# Fitting a nanobody to the head-to-tail stopper

This site on the head-to-tail stopper poses a problem of mixed chemistry. Its strands place aromatic and aliphatic side chains beside threonine hydroxyls, while nearby loops and helices add charges and backbone groups. A binder has to cover the nonpolar surface without leaving buried polar atoms unpaired.

Target sequence: MSRHRRGIPAVFDVEHLPFNGTGADDYGNDVESWGEPDPRKFVTFIDPQSDELDLPGHIRDSVDVGIIVLPDFGPVSPRDREVIDGTVYDVVGQPKDYTRIPSLTGGGCYVVTLKVVKSS

Starting nanobody: QVQLQESGGGLVQPGGSLRLSCAASGFTFSKSFMYWVRQAPEKGLEWVSTIGSNDRGTYYKDSVKGRFTVSRDNAKNTLYLQMNSLKPEDAAQYYCAKISLIYDEYNDEDYLEEYRGQGTQVTVSS

Modelled complex:
Amino acid sequence: MSRHRRGIPAVFDVEHLPFNGTGADDYGNDVESWGEPDPRKFVTFIDPQSDELDLPGHIRDSVDVGIIVLPDFGPVSPRDREVIDGTVYDVVGQPKDYTRIPSLTGGGCYVVTLKVVKSS
Amino acid sequence: QVQLQESGGGLVQPGGSLRLSCAASGFTFSKSFMYWVRQAPEKGLEWVSTIGSNDRGTYYKDSVKGRFTVSRDNAKNTLYLQMNSLKPEDAAQYYCAKISLIYDEYNDEDYLEEYRGQGTQVTVSS
């Protein structure tokens, strides 16, 4: 099936890490864990802090970047993580659903908003 | 007030070349991913090329790889598409495009906005 071939394709690599929950380490500290990396593709990076000059003054503290994904990206939930070019991001909130609105991606999309988890 | 203005289309013979330009304003061009899409008569929009911001690379529809080159000049806020070895199947209205994520602070929501210009016509005939 090649229905998505006419729209902007998902060509950029991402590793999706599903959230597994909170456990404890050997010292009794709470520790969160994520499952095995799931290789996926995304359409584009969107940098909301620099994308629109006509929307003055708002910088959203809880989101560093957005990505557009196609409907076949796979499930995404809050607390999941995305790893892009070695940078780890927390998924912020629920993905925004545009599957019912035509778009340049040729059949709708989702927007996943991300916050950097310190990579160094 | 994002504005995109395509130019450089025209009539060429098969095997000929054209260079399309897209003048951009109203956003931080250097940080935006940009796209070329095209539409032939009685067909839907078709993706042609993507150029990422900074060093995130260029990507092409298979049928234009090796013939088309997308580039950008961030100092001039201009996107380019160099089209060589043009074929009749390349005849179309060509558009540059961008996608933005807009934050609505009053509703604490993001929404998607898609932009393209009015396009420039490429016609390939002997």

Every structure and effect on binding here is computed, not measured. Each round mutates the baseline, the best design so far. Numbering is sequential along each chain and follows no antibody scheme. Target residues are labelled as such, and all others belong to the binder.

## CDR3 and its neighbours

Round 1 combines p.Gly26Lys, p.Arg56Gln and p.Ser100Phe. Gly26 in CDR1 grazes target residues 52–54, Arg56 in CDR2 rests on target Phe45, and Ser100 in CDR3 hydrogen-bonds to target Asp51. Carrying these mutations, the modelled complex appears about as stable as the baseline, which stays. In a shifted pose, Lys26 brushes target Leu53, Phe100 lies against it, and Gln56 hydrogen-bonds to target Asp85. Gains and losses may cancel.

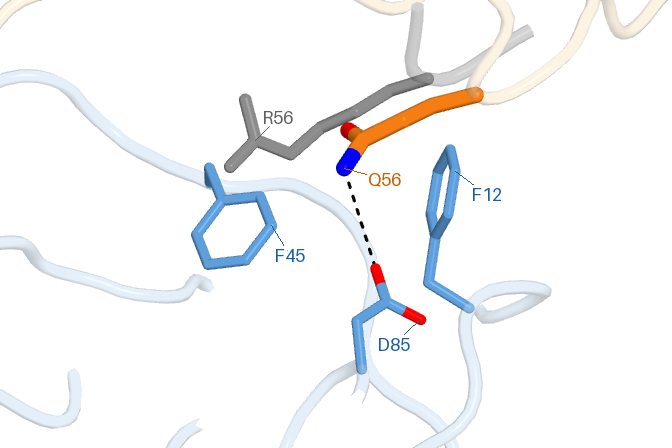
Mutation p.Arg56Gln, with the old side chain gray, the new one orange, and target Phe12, Phe45 and Asp85 blue. The close-ups each come from a single predicted structure, whose polar contacts are dashed; the text goes by what most predictions agree on, which may be fewer bonds.

Round 2 makes p.Tyr103Arg in CDR3, where the tyrosine lies against target His58 and Arg60. The mutation leaves a binder predicted to be about equally good, and it is not kept. Arg103 sits near the like charge of target Arg60, a cost perhaps offset by a new salt bridge from Asp110 to target Lys96.

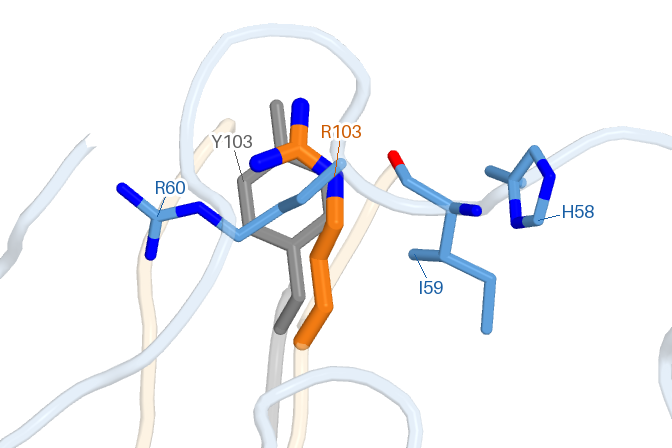
Mutation p.Tyr103Arg with target His58, Ile59 and Arg60.

Round 3 makes p.Glu114Lys. This CDR3 glutamate contacts target Ser103 and Leu104 and hydrogen-bonds to the latter's backbone. Against the target, the variant is predicted to perform far worse than the baseline. No reliable pose emerges, but a plausible cause is that lysine's side chain cannot accept a hydrogen bond as a carboxylate does.

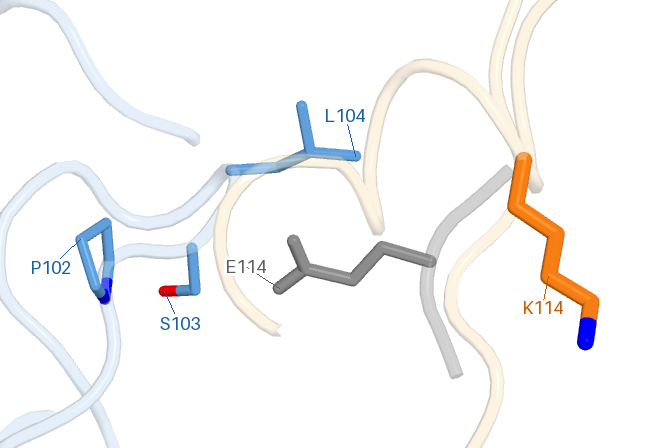
Mutation p.Glu114Lys, overlaid on the baseline pose, with target Pro102, Ser103 and Leu104.

Round 4 pairs p.Ile99Leu with p.Leu112Trp in CDR3. Ile99 touches target Ile68 and Leu104, while Leu112 touches target Ile68 and Tyr98, bonding to the latter through its own backbone. Predicted affinity falls steeply, and the pair is dropped. The variant cannot be placed with confidence. Tryptophan may crowd this nonpolar patch, though altered branching at position 99 could also matter.

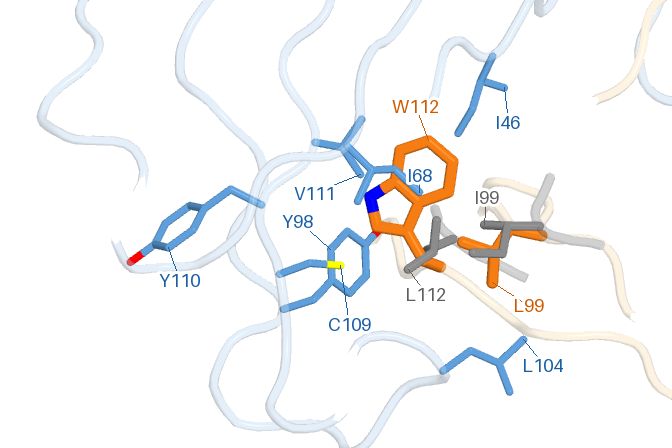
Mutations p.Leu112Trp and p.Ile99Leu, overlaid on the baseline pose, with target Ile68, Tyr98, Leu104 and Val111.

Round 5 combines p.Tyr35Ile, p.Asp110Gln and p.Glu114Ser. Tyr35 in CDR1 touches target Ile8 and hydrogen-bonds to target Thr44. Asp110 in CDR3 pairs with target Arg60 and bonds through its backbone to target Tyr98, while Glu114 holds the target Leu104 backbone. With these mutations, the computed complex appears less stable than the baseline. The pose shifts, and Ile35, Gln110 and Ser114 merely touch target Ile8, Tyr98 and Leu104, respectively. The lost polar bonds may share the blame.

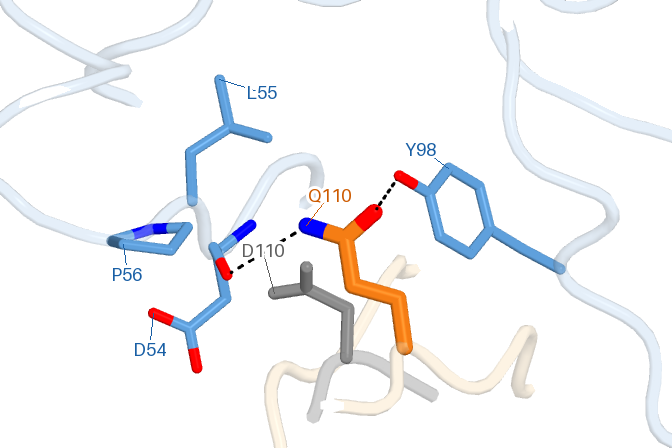
Mutation p.Asp110Gln, with the old binder overlaid on the new pose, and target Asp54, Leu55, Pro56 and Tyr98.

Round 6 pairs p.Glu105Asp with p.Asp110Ile. Glu105 in CDR3 only skims target His58, whereas Asp110 has its bonds to target Arg60 and Tyr98. The pair leaves the nanobody a stronger predicted binder, which becomes the baseline. Asp105 makes no lasting contact, but Ile110 settles against target Ile59. Tyr103 moves onto target Pro56 and Ile59, and Asp108 hydrogen-bonds to target His58. Nonpolar packing may be worth more here than the salt bridge, although neither mutation is tested alone.

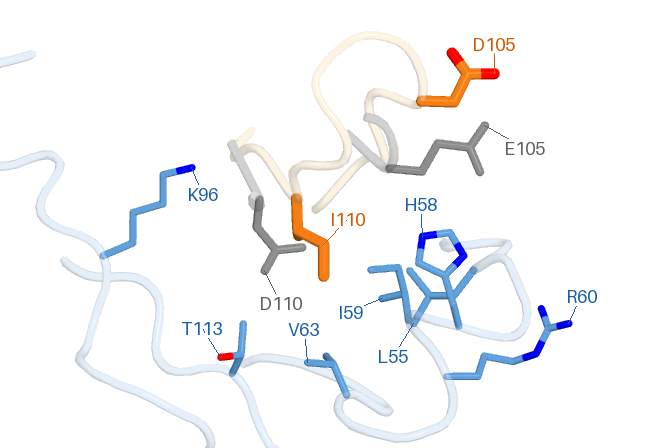
Mutations p.Asp110Ile and p.Glu105Asp with target Leu55, His58, Ile59 and Arg60.

Round 7 pairs p.Tyr35Met with p.Glu114Thr, replacing the hydrogen-bond partners of target Thr44 and Leu104. The variant performs far worse than the new baseline in the prediction. Its placement is uncertain, but methionine lacks the ring and threonine the reach and charge of the originals, and either could matter.

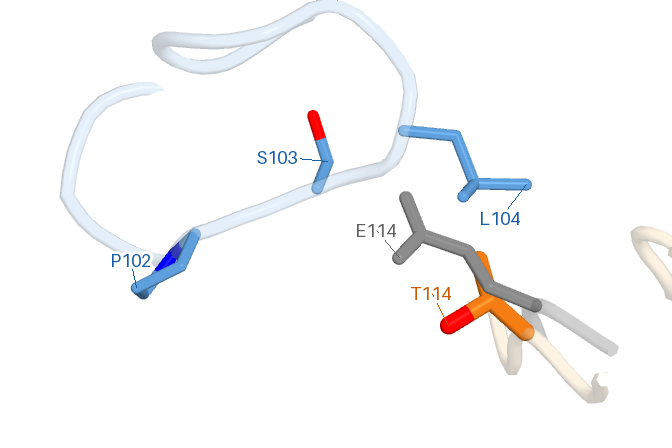
Mutation p.Glu114Thr with target Pro102, Ser103 and Leu104.

## CDR1 and CDR2 on the target strands

Round 8 makes p.Phe33Asp in CDR1, where the ring lies across target Phe12, Thr44 and Phe45. Predicted affinity increases, and the mutation joins the baseline. Asp33 still touches target Phe12 and now hydrogen-bonds to target Thr44 and the target Phe45 backbone. Thr28 also gains a bond to the backbone of target Ser50. Despite its aromatic surroundings, this spot seems to favor a short acceptor that satisfies the strand's polar groups.

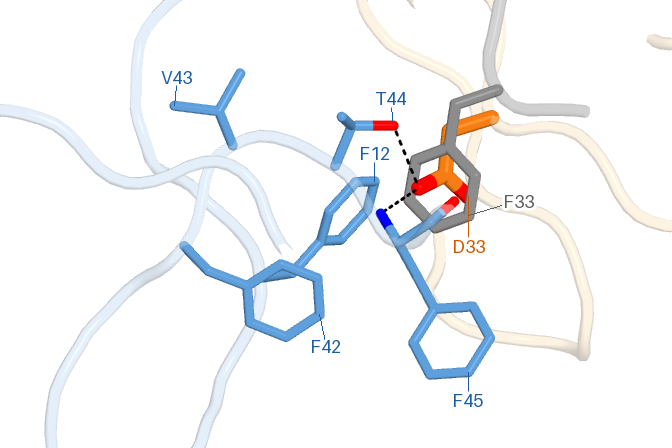
Mutation p.Phe33Asp with target Phe12, Thr44 and Phe45.

Round 9 combines p.Phe27Met, p.Thr50Val and p.Arg56Ile. Phe27 in CDR1 grazes target residues 50–52, and Thr50 in CDR2 meets target Val11 and Phe12. Arg56 now lies on target Phe12 and Phe45 and forms a salt bridge with target Asp85. Carrying these mutations, the modelled complex appears far less stable than the baseline. Without a dependable pose, contacts cannot show which change is responsible.

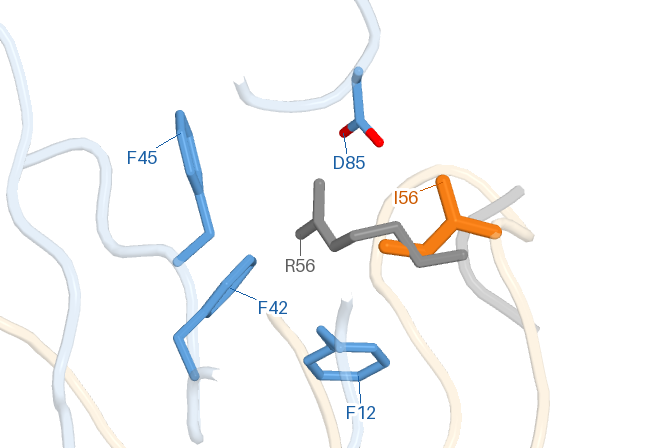
Mutation p.Arg56Ile, overlaid on the baseline pose, with target Phe12, Phe45 and Asp85.

Round 10 combines p.Asp33Glu, p.Tyr35Gly and p.Arg56Thr. Asp33 bonds to target Thr44 and Phe45, Tyr35 to target Thr44 and the target Val43 backbone, and Arg56 to target Asp85. The set leaves a much weaker predicted binder and is discarded. No clear pose forms. Glutamate may overreach and glycine may leave a cavity, but neither effect can be separated from that of Thr56.

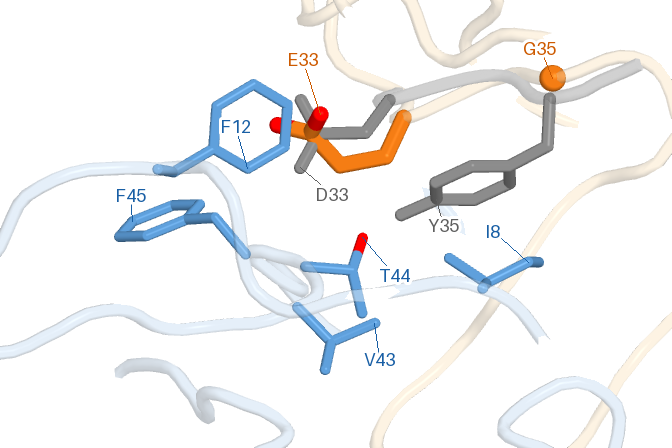
Mutations p.Asp33Glu and p.Tyr35Gly, overlaid on the baseline pose, with target Ile8, Val43, Thr44 and Phe45.

## Across the three binding loops

Round 11 combines the reversions p.Asp33Phe and p.Ile110Asp with p.Gly57Asn in CDR2. Asp33 bonds to the target strand, Gly57 brushes target Phe12, and Ile110 touches target Leu55 and Ile59, with a backbone bond to target Tyr98. The variant is predicted to perform far worse than the baseline. In a shifted pose, Phe33 packs without hydrogen bonds, Asn57 finds no steady partner, and Asp110 lies against target Lys96 and Tyr98. Undoing earlier gains probably contributes.

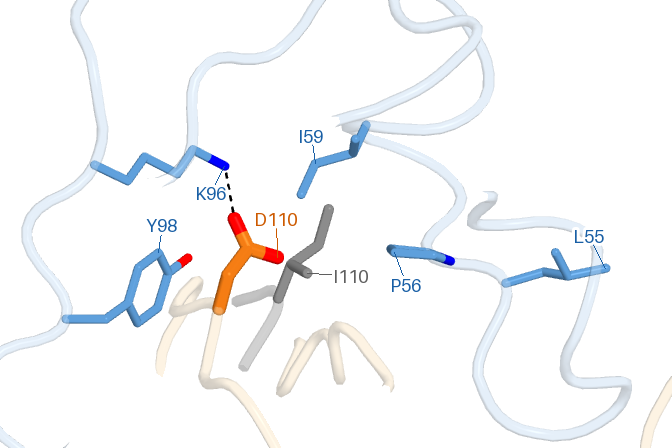
Mutation p.Ile110Asp with target Leu55, Ile59, Lys96 and Tyr98.

Round 12 combines p.Asp33Phe, p.Tyr111Pro and p.Glu114Ile. Asp33 bonds to target Thr44 and Phe45, Tyr111 in CDR3 leans on target Tyr98, and Glu114 bonds to target Leu104. Computed affinity decreases sharply, so the baseline stands. The pose moves, Pro111 scarcely reaches target Tyr98, and Thr28 loses target Ser50. Phe33 and Ile114 still touch the target, suggesting that packing cannot replace the hydrogen bonds there.

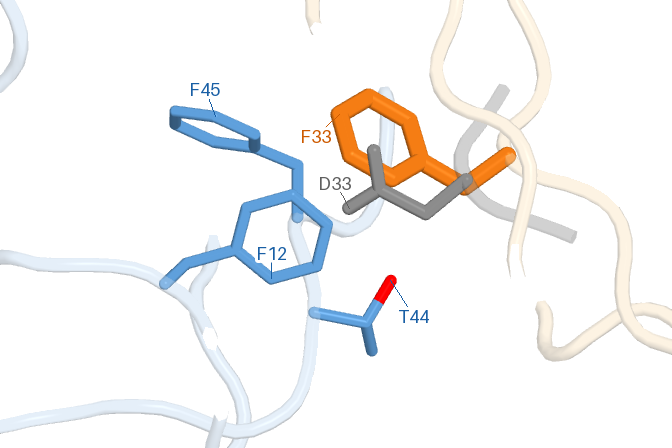
Mutation p.Asp33Phe with target Phe12, Thr44 and Phe45.

Round 13 combines p.Tyr59Thr, p.Ile99Met and p.Glu114Trp. Tyr59 in CDR2 covers target Val11 and Phe12, Ile99 now touches target Thr44, and Glu114 holds target Ser103 and Leu104. With these mutations, the predicted complex appears less stable than the baseline. Thr59 keeps only target Val11, Met99 adds target Ile68, and Trp114 touches target Leu104 without a hydrogen bond. The added packing apparently fails to cover the losses.

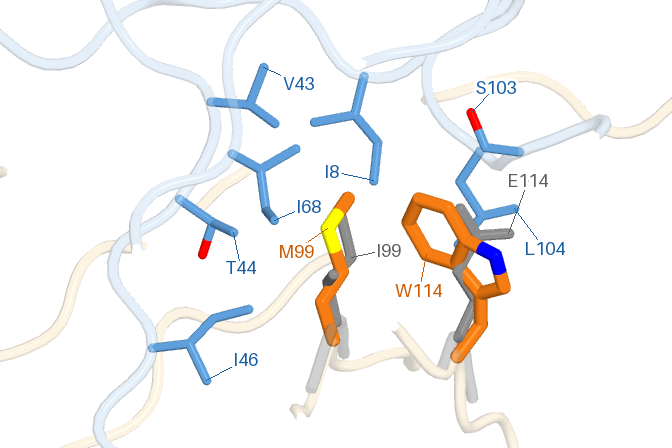
Mutations p.Ile99Met and p.Glu114Trp with target Thr44, Ile68, Ser103 and Leu104.

Round 14 combines p.Asp33Trp, p.Gly57Asn and p.Ile99Tyr. Asp33 and Ile99 both meet target Thr44, and Gly57 lies at the edge of target Phe12. The mutations leave a far weaker binder by prediction and are not kept. There is no trustworthy pose, so crowding by large rings around target Thr44 is only a possible explanation.

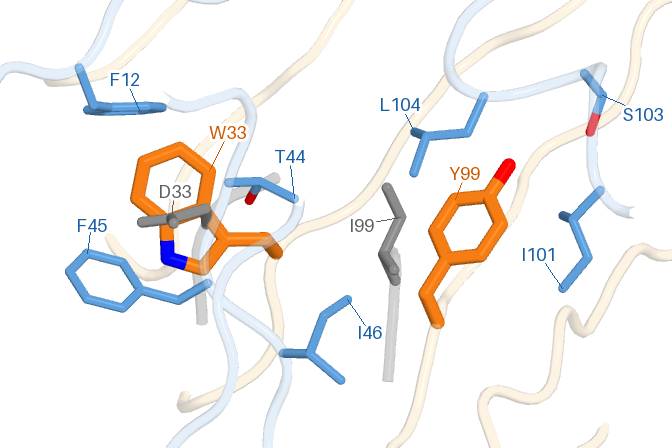
Mutations p.Ile99Tyr and p.Asp33Trp, overlaid on the baseline pose, with target Phe12, Thr44, Phe45 and Ile46.

Round 15 combines p.Thr28Leu, p.Tyr35Phe and p.Arg56Lys. Thr28 in CDR1 bonds to target Ser50 through both side chain and backbone. Tyr35 touches target Ile8 and bonds to target Val43 and Thr44, while Arg56 spans target Phe12, Phe45 and Asp85. The variant is predicted to perform better than the baseline and replaces it. Leu28 keeps the packing and backbone bond with target Ser50, Phe35 rests on target Ile8 and Thr44, and Lys56 retains only target Phe12. Ile99 gains target Ile46. Better nonpolar fit may outweigh the lost polar bonds, but the contacts do not clearly explain the gain.

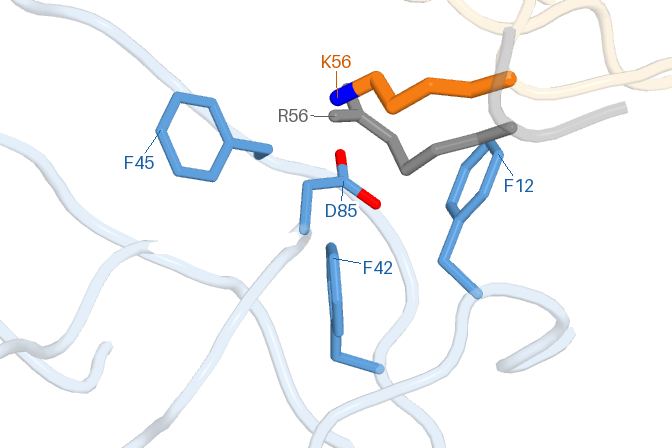
Mutation p.Arg56Lys with target Phe12, Phe45 and Asp85.

## The whole interface

The best design comes from round 15 and carries p.Thr28Leu, p.Phe33Asp, p.Tyr35Phe, p.Arg56Lys, p.Glu105Asp and p.Asp110Ile. Its predicted binding is far better than at the start, and its interface is modelled with confidence.

Final sequence: QVQLQESGGGLVQPGGSLRLSCAASGFLFSKSDMFWVRQAPEKGLEWVSTIGSNDKGTYYKDSVKGRFTVSRDNAKNTLYLQMNSLKPEDAAQYYCAKISLIYDDYNDEIYLEEYRGQGTQVTVSS

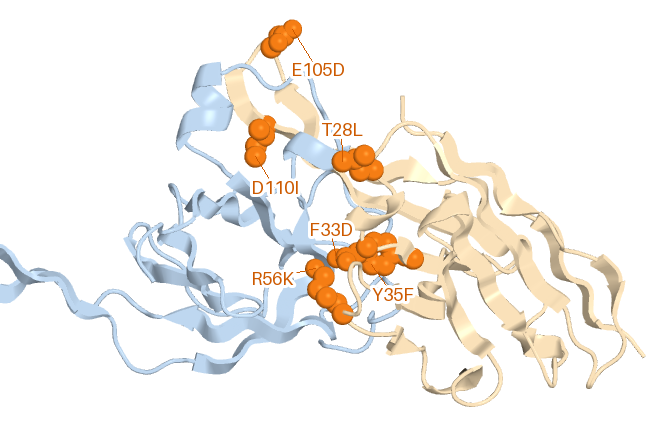
The final complex, with the target pale blue, the binder pale orange, and side chains that differ from the start as orange spheres.

The predictions favor carboxylates where the target offers backbone: Asp33 at target Thr44 and Phe45, and Glu114 at target Leu104. Single mutations support both choices, and every variant that replaces either fares worse.

Around these, they favor nonpolar cover. Phe35 and framework Trp47 lie on target Ile8, Tyr59 on target Val11 and Phe12, and Ile99, Leu101 and Leu112 across target Ile46, Ile68 and Val111. Lys98 adds a salt bridge to target Asp51. An aromatic ring at 35, a long polar or basic side chain at 56 and isoleucine at 110 also appear suitable, though only combined mutations support them.

The predictions argue against reversing the charge at 114 or putting a ring at 33. More tentatively, they disfavor removing the ring at 35, placing β-branched residues at 56, and introducing bulky aromatics at 99 or 112.